Interviewer: The target is a DUF6894 domain-containing protein from Bradyrhizobium, possibly just one domain of it: MPRYYFHYRDGSSIFEDVVGEVFADASLAIQHATKIARELVRGGEPTNAAIVVVEGGQHLFEVPLGEQGD

The starting nanobody, numbered sequentially along its chain, is: QVQLQESGGGLVQAGGSLRLSCTYSGQTRSVAAVGWFRQAPGKERETVATIEIYRGRTQYADAVKGRFTISRDNAKDTVYLEMNSLKPEDTAVYYCASDNLFRSSPEFDNWGQGTQVTVSS

Where do they meet?

Designer: At a site combining a helical face (H32 to G43), strand residues F6, Y8, F15 and I51, and loops bearing acidic D17, E21 and E45. The nanobody contributes R29 from CDR1, Y54 and R55 from CDR2, and L101 to S104 from CDR3. All structures and outcomes here are computed, with nothing measured.

Interviewer: What does R55D do in CDR2?

Designer: It underperforms the starting design in silico. The binder's R55 lies against the target's R42 despite their like charges. Aspartate looks complementary but makes no lasting contact, perhaps because it is too short. R55 stays.

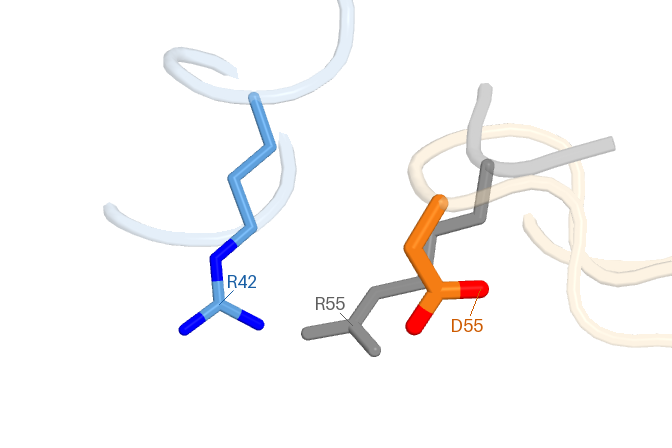
R55D near target R42, with the old side chain gray, the new one orange and target residues blue. Throughout, dashed lines are the polar contacts of just the one model drawn; the text counts only contacts that most of the models share.

Interviewer: And R29I+S104K?

Designer: The pair outperforms the start in silico and becomes the best design so far. I29 gives up arginine's salt bridge to target E45 and rests on aromatic Y8 and F15. K104 loses serine's side-chain hydrogen bond to target E21 but keeps the backbone one, lies along E21 and F23, and hydrogen-bonds to V22's backbone. Either swap could be responsible.

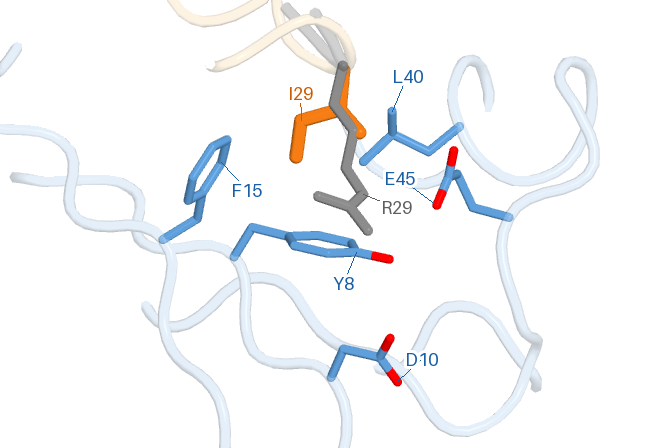
R29I with target Y8, D10, F15, L40 and E45.

Interviewer: What about Y54E+R55L?

Designer: In silico, that underperforms the best design so far. E54 touches target G43 as tyrosine does. But R55, by now modelled in a salt bridge with target E39, becomes a leucine that only grazes R42. Losing the bridge may matter, though the swaps aren't separated.

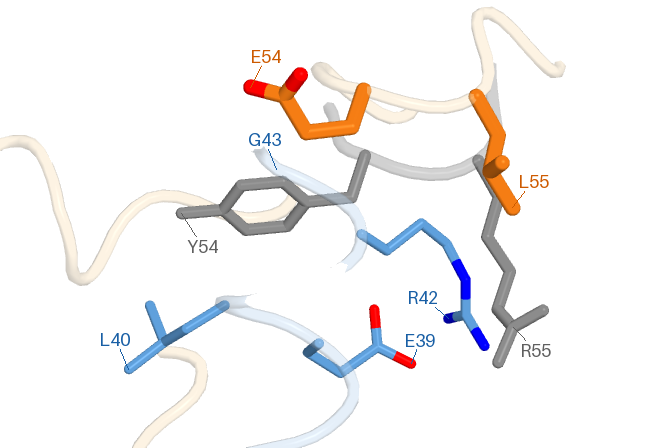
Y54E+R55L with target E39, L40, R42 and G43.

Interviewer: How does Y54H fare?

Designer: It outperforms in silico, so H54 joins I29 and K104 in the best design so far. Histidine contacts both R42 and G43 on the target, where tyrosine has been touching only G43, and the binder's R103 gains a backbone hydrogen bond to target K35. The smaller ring may sit more comfortably against the helix.

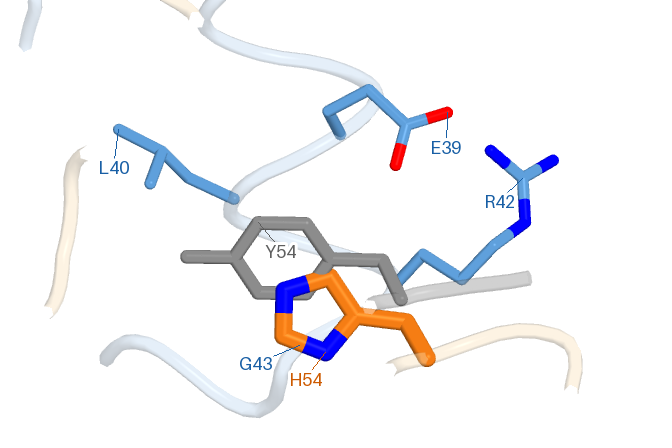
Y54H with target E39, L40, R42 and G43.

Interviewer: What happens with F102I in CDR3?

Designer: It underperforms badly in silico. F102 nestles among the target's hydrophobic F6, I36 and I51. Isoleucine keeps I36 and a backbone hydrogen bond to H32, but exchanges F6 and I51 for charged D17, a poor partner for a hydrocarbon. The R103 bond to target K35 also goes.

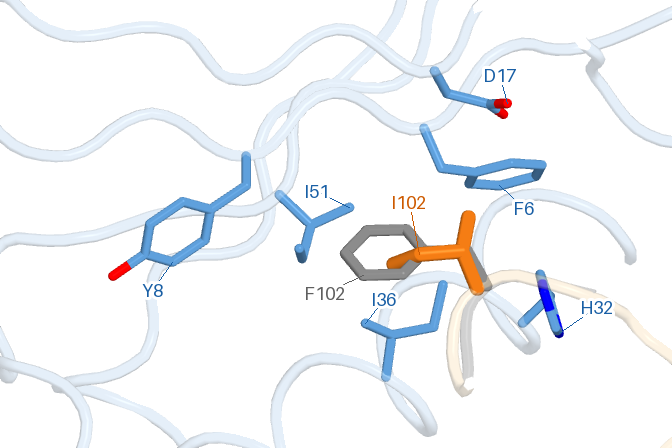
F102I among target F6, Y8, D17, H32, I36 and I51.

Interviewer: And F102V?

Designer: Valine also underperforms by a wide margin in silico. It touches target F6, D17 and I36 but misses I51. Elsewhere, the binder's H54 loses R42, and R103 loses hydrogen bonds to G20 and K35, suggesting that an underfilled pocket unsettles other contacts.

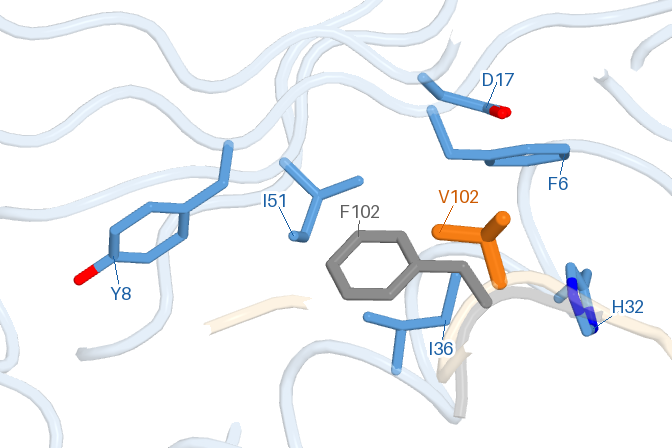
F102V among target F6, Y8, D17, H32, I36 and I51.

Interviewer: What does F102T give?

Designer: A design that greatly underperforms in silico. No reliable binding pose emerges, so there are no contacts to compare. A small, polar side chain plausibly suits these oily surroundings poorly.

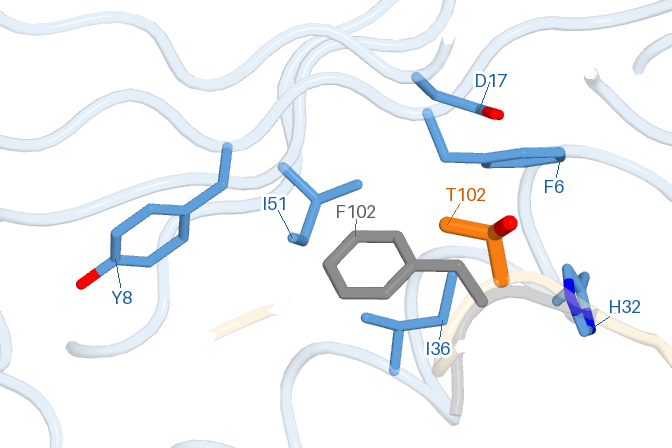
F102T among target F6, Y8, D17, H32, I36 and I51.

Interviewer: Next door, what about R103L?

Designer: It heavily underperforms in silico. The binder's R103 forms salt bridges with target D17 and E21, leans on V19 and E21, and hydrogen-bonds to G20's backbone as well as to K35. Leucine, with no charge or side-chain donors, merely rests against E21.

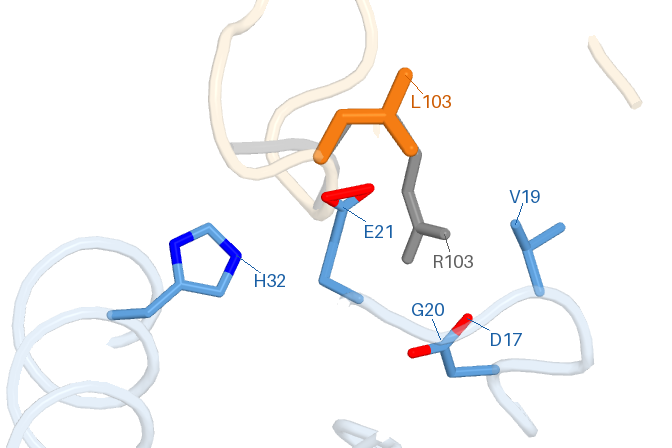
R103L with target D17, V19, G20, E21 and H32.

Interviewer: And R103Y?

Designer: In silico it underperforms severely, and the complex cannot be placed with confidence. Presumably a neutral ring cannot replace arginine's charge beside the acidic loop.

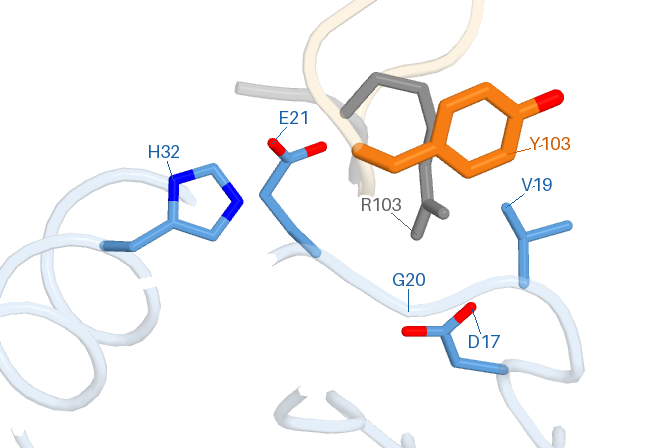
R103Y with target D17, V19, G20, E21 and H32.

Interviewer: How does the round with R103K+K104G go?

Designer: That pair strongly underperforms in silico. K103 keeps the charge but makes neither salt bridge, only a backbone hydrogen bond to target H32. G104 retains just its backbone bond to E21, and the binder's R55 loses its bridge to E39. Charge alone may be insufficient at 103, but the missing side chain at 104 clouds that reading.

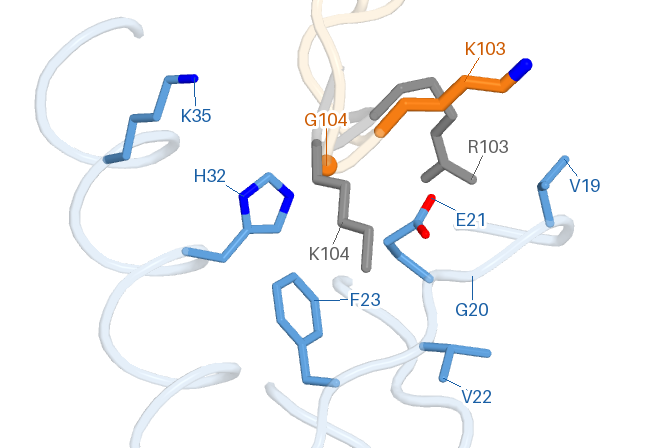
R103K+K104G with target V19, G20, E21, V22, F23, H32 and K35.

Interviewer: Back in CDR2, what does H54L do?

Designer: Leucine underperforms in silico, and by a lot. It keeps target G43 but trades R42 for E39, while the binder's R103 loses its bond to K35. Putting a hydrocarbon against an acid may be part of the cost.

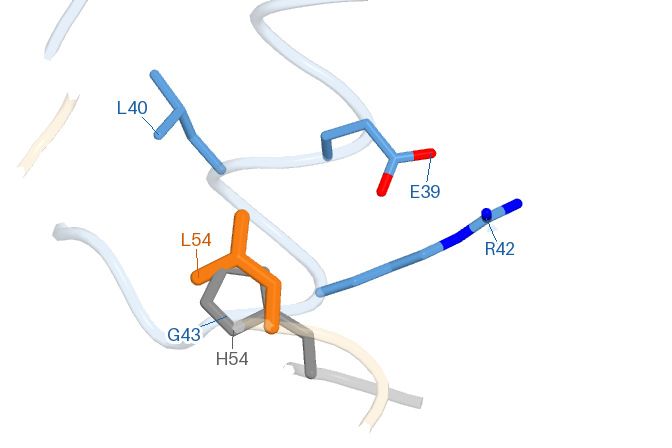
H54L with target E39, L40, R42 and G43.

Interviewer: And H54F?

Designer: It underperforms in silico, though less steeply. Phenylalanine touches target R42 and G43 just as histidine does, so its own contacts don't explain the drop. The R103 bond to K35 disappears again. With tyrosine also behind histidine, a small polar ring seems preferred.

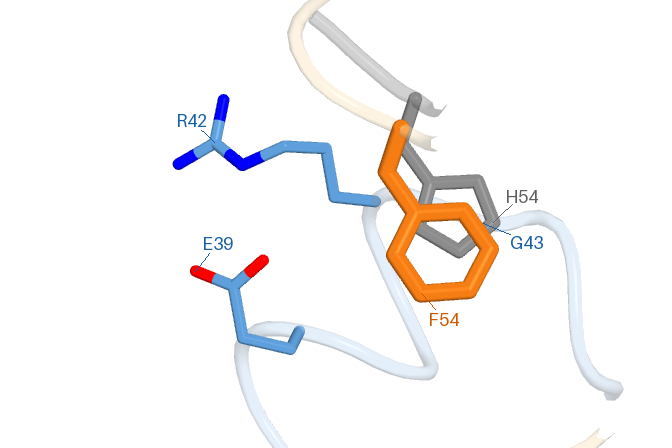
H54F with target E39, R42 and G43.

Interviewer: What comes of I29M+R103Q?

Designer: Together they underperform markedly in silico. M29 keeps target Y8 and L40, which I29 now contacts, and adds F15. Neutral Q103 only brushes E21 and H32, with both salt bridges gone. That is the likelier cause, given the other swaps at 103.

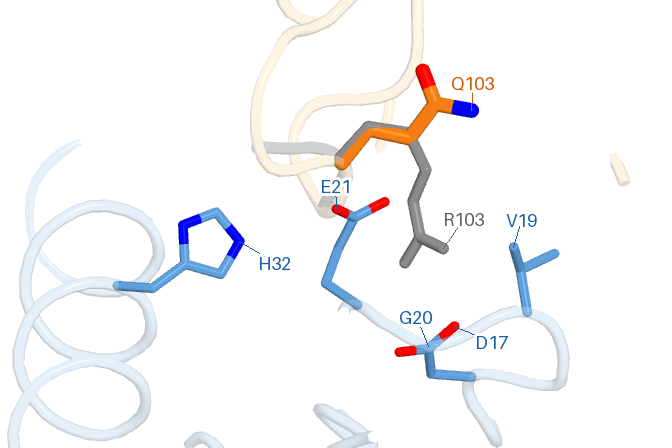
R103Q with target D17, V19, G20, E21 and H32.

Interviewer: And I29L+L101S?

Designer: This combination underperforms drastically in silico, with no trustworthy pose. The binder's L101 normally covers I36, E39 and L40 on the target helix. A small, polar serine would probably leave that surface bare, but I29L may contribute too.

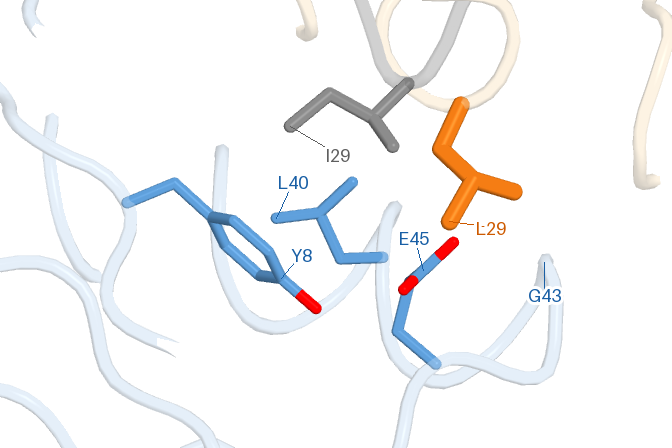
I29L laid onto the earlier design's pose, with target Y8, L40, G43 and E45.

Interviewer: What about I29G+L101M?

Designer: It underperforms substantially in silico. Without a side chain, G29 loses target Y8 and scarcely reaches L40 and E45. M101 keeps E39 and L40 but loses I36. Hydrophobic contact thins in both places, so neither swap can be singled out.

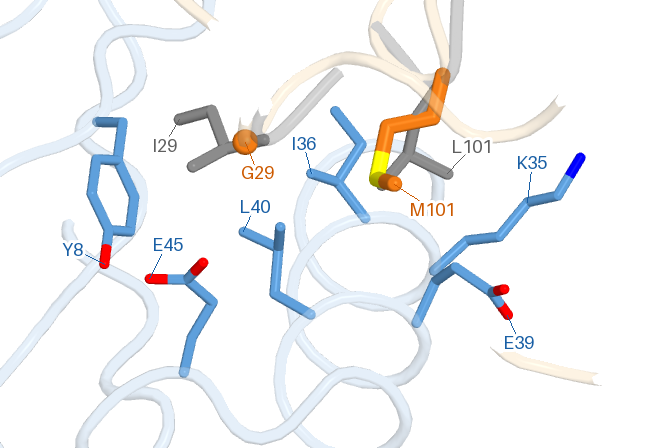
I29G+L101M with target Y8, K35, I36, E39, L40 and E45.

Interviewer: How does F102L do?

Designer: It underperforms in silico, more moderately than the other swaps there. Like isoleucine, leucine loses target F6 and I51 and meets D17 and I36. The contacts don't explain its milder result, though branching farther from the backbone may better mimic phenylalanine.

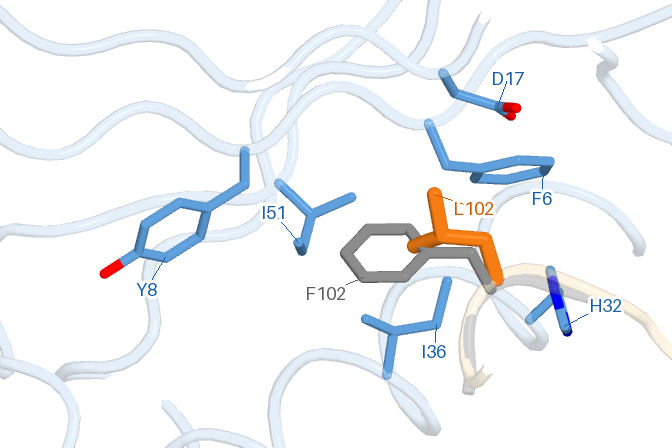
F102L among target F6, Y8, D17, H32, I36 and I51.

Interviewer: And I29K+K104R?

Designer: In silico, the pair underperforms. R104 reproduces lysine's contacts with target E21, V22 and F23, while K29 keeps Y8 but trades L40 for E45. That suggests hydrophobic contact serves better at 29, although neither swap appears alone.

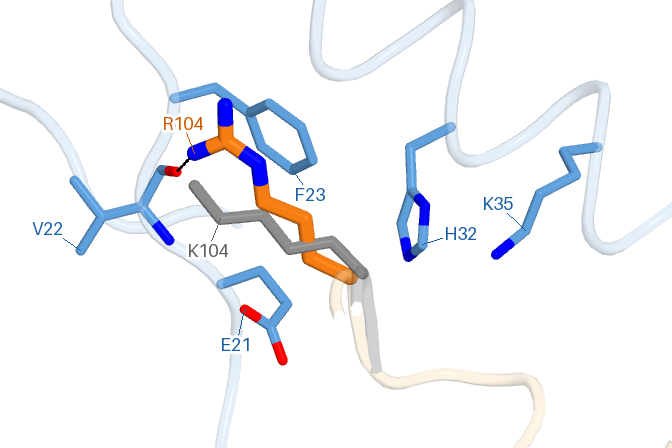
K104R with target E21, V22, F23, H32 and K35.

Interviewer: Which design is best overall?

Designer: R29I+Y54H+S104K, which far outperforms the start in silico and has a confidently predicted interface: QVQLQESGGGLVQAGGSLRLSCTYSGQTISVAAVGWFRQAPGKERETVATIEIHRGRTQYADAVKGRFTISRDNAKDTVYLEMNSLKPEDTAVYYCASDNLFRKSPEFDNWGQGTQVTVSS

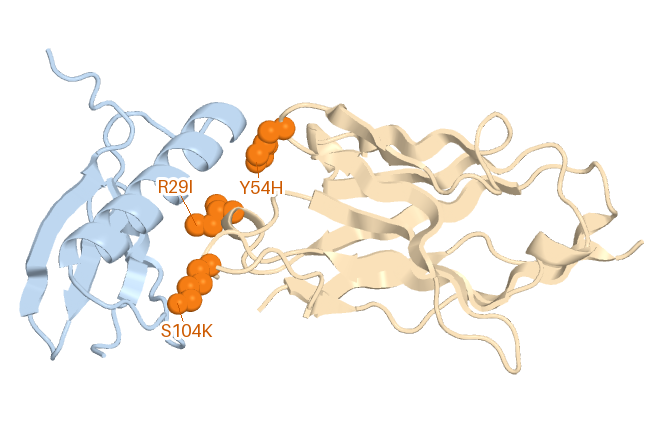
The final complex, with the target pale blue, the binder pale orange and the changed side chains as orange spheres.

Interviewer: So what does this target want from a binder?

Designer: The predictions favor a CDR3 with phenylalanine at 102, reaching the target's F6, I36 and I51, and arginine at 103, bridging D17 and E21. Around that core, they favor a compact polar histidine at 54 against R42 and G43, and arginine at 55 within reach of E39. Leucine at 101 on the helix, isoleucine at 29 on Y8 and L40, and lysine at 104 along E21 to F23 are also favored, though that evidence comes only from paired swaps. They argue against smaller, nonaromatic residues at 102, neutral ones at 103, purely hydrophobic ones at 54, and aspartate at 55, however attractive the nearby R42 makes it look.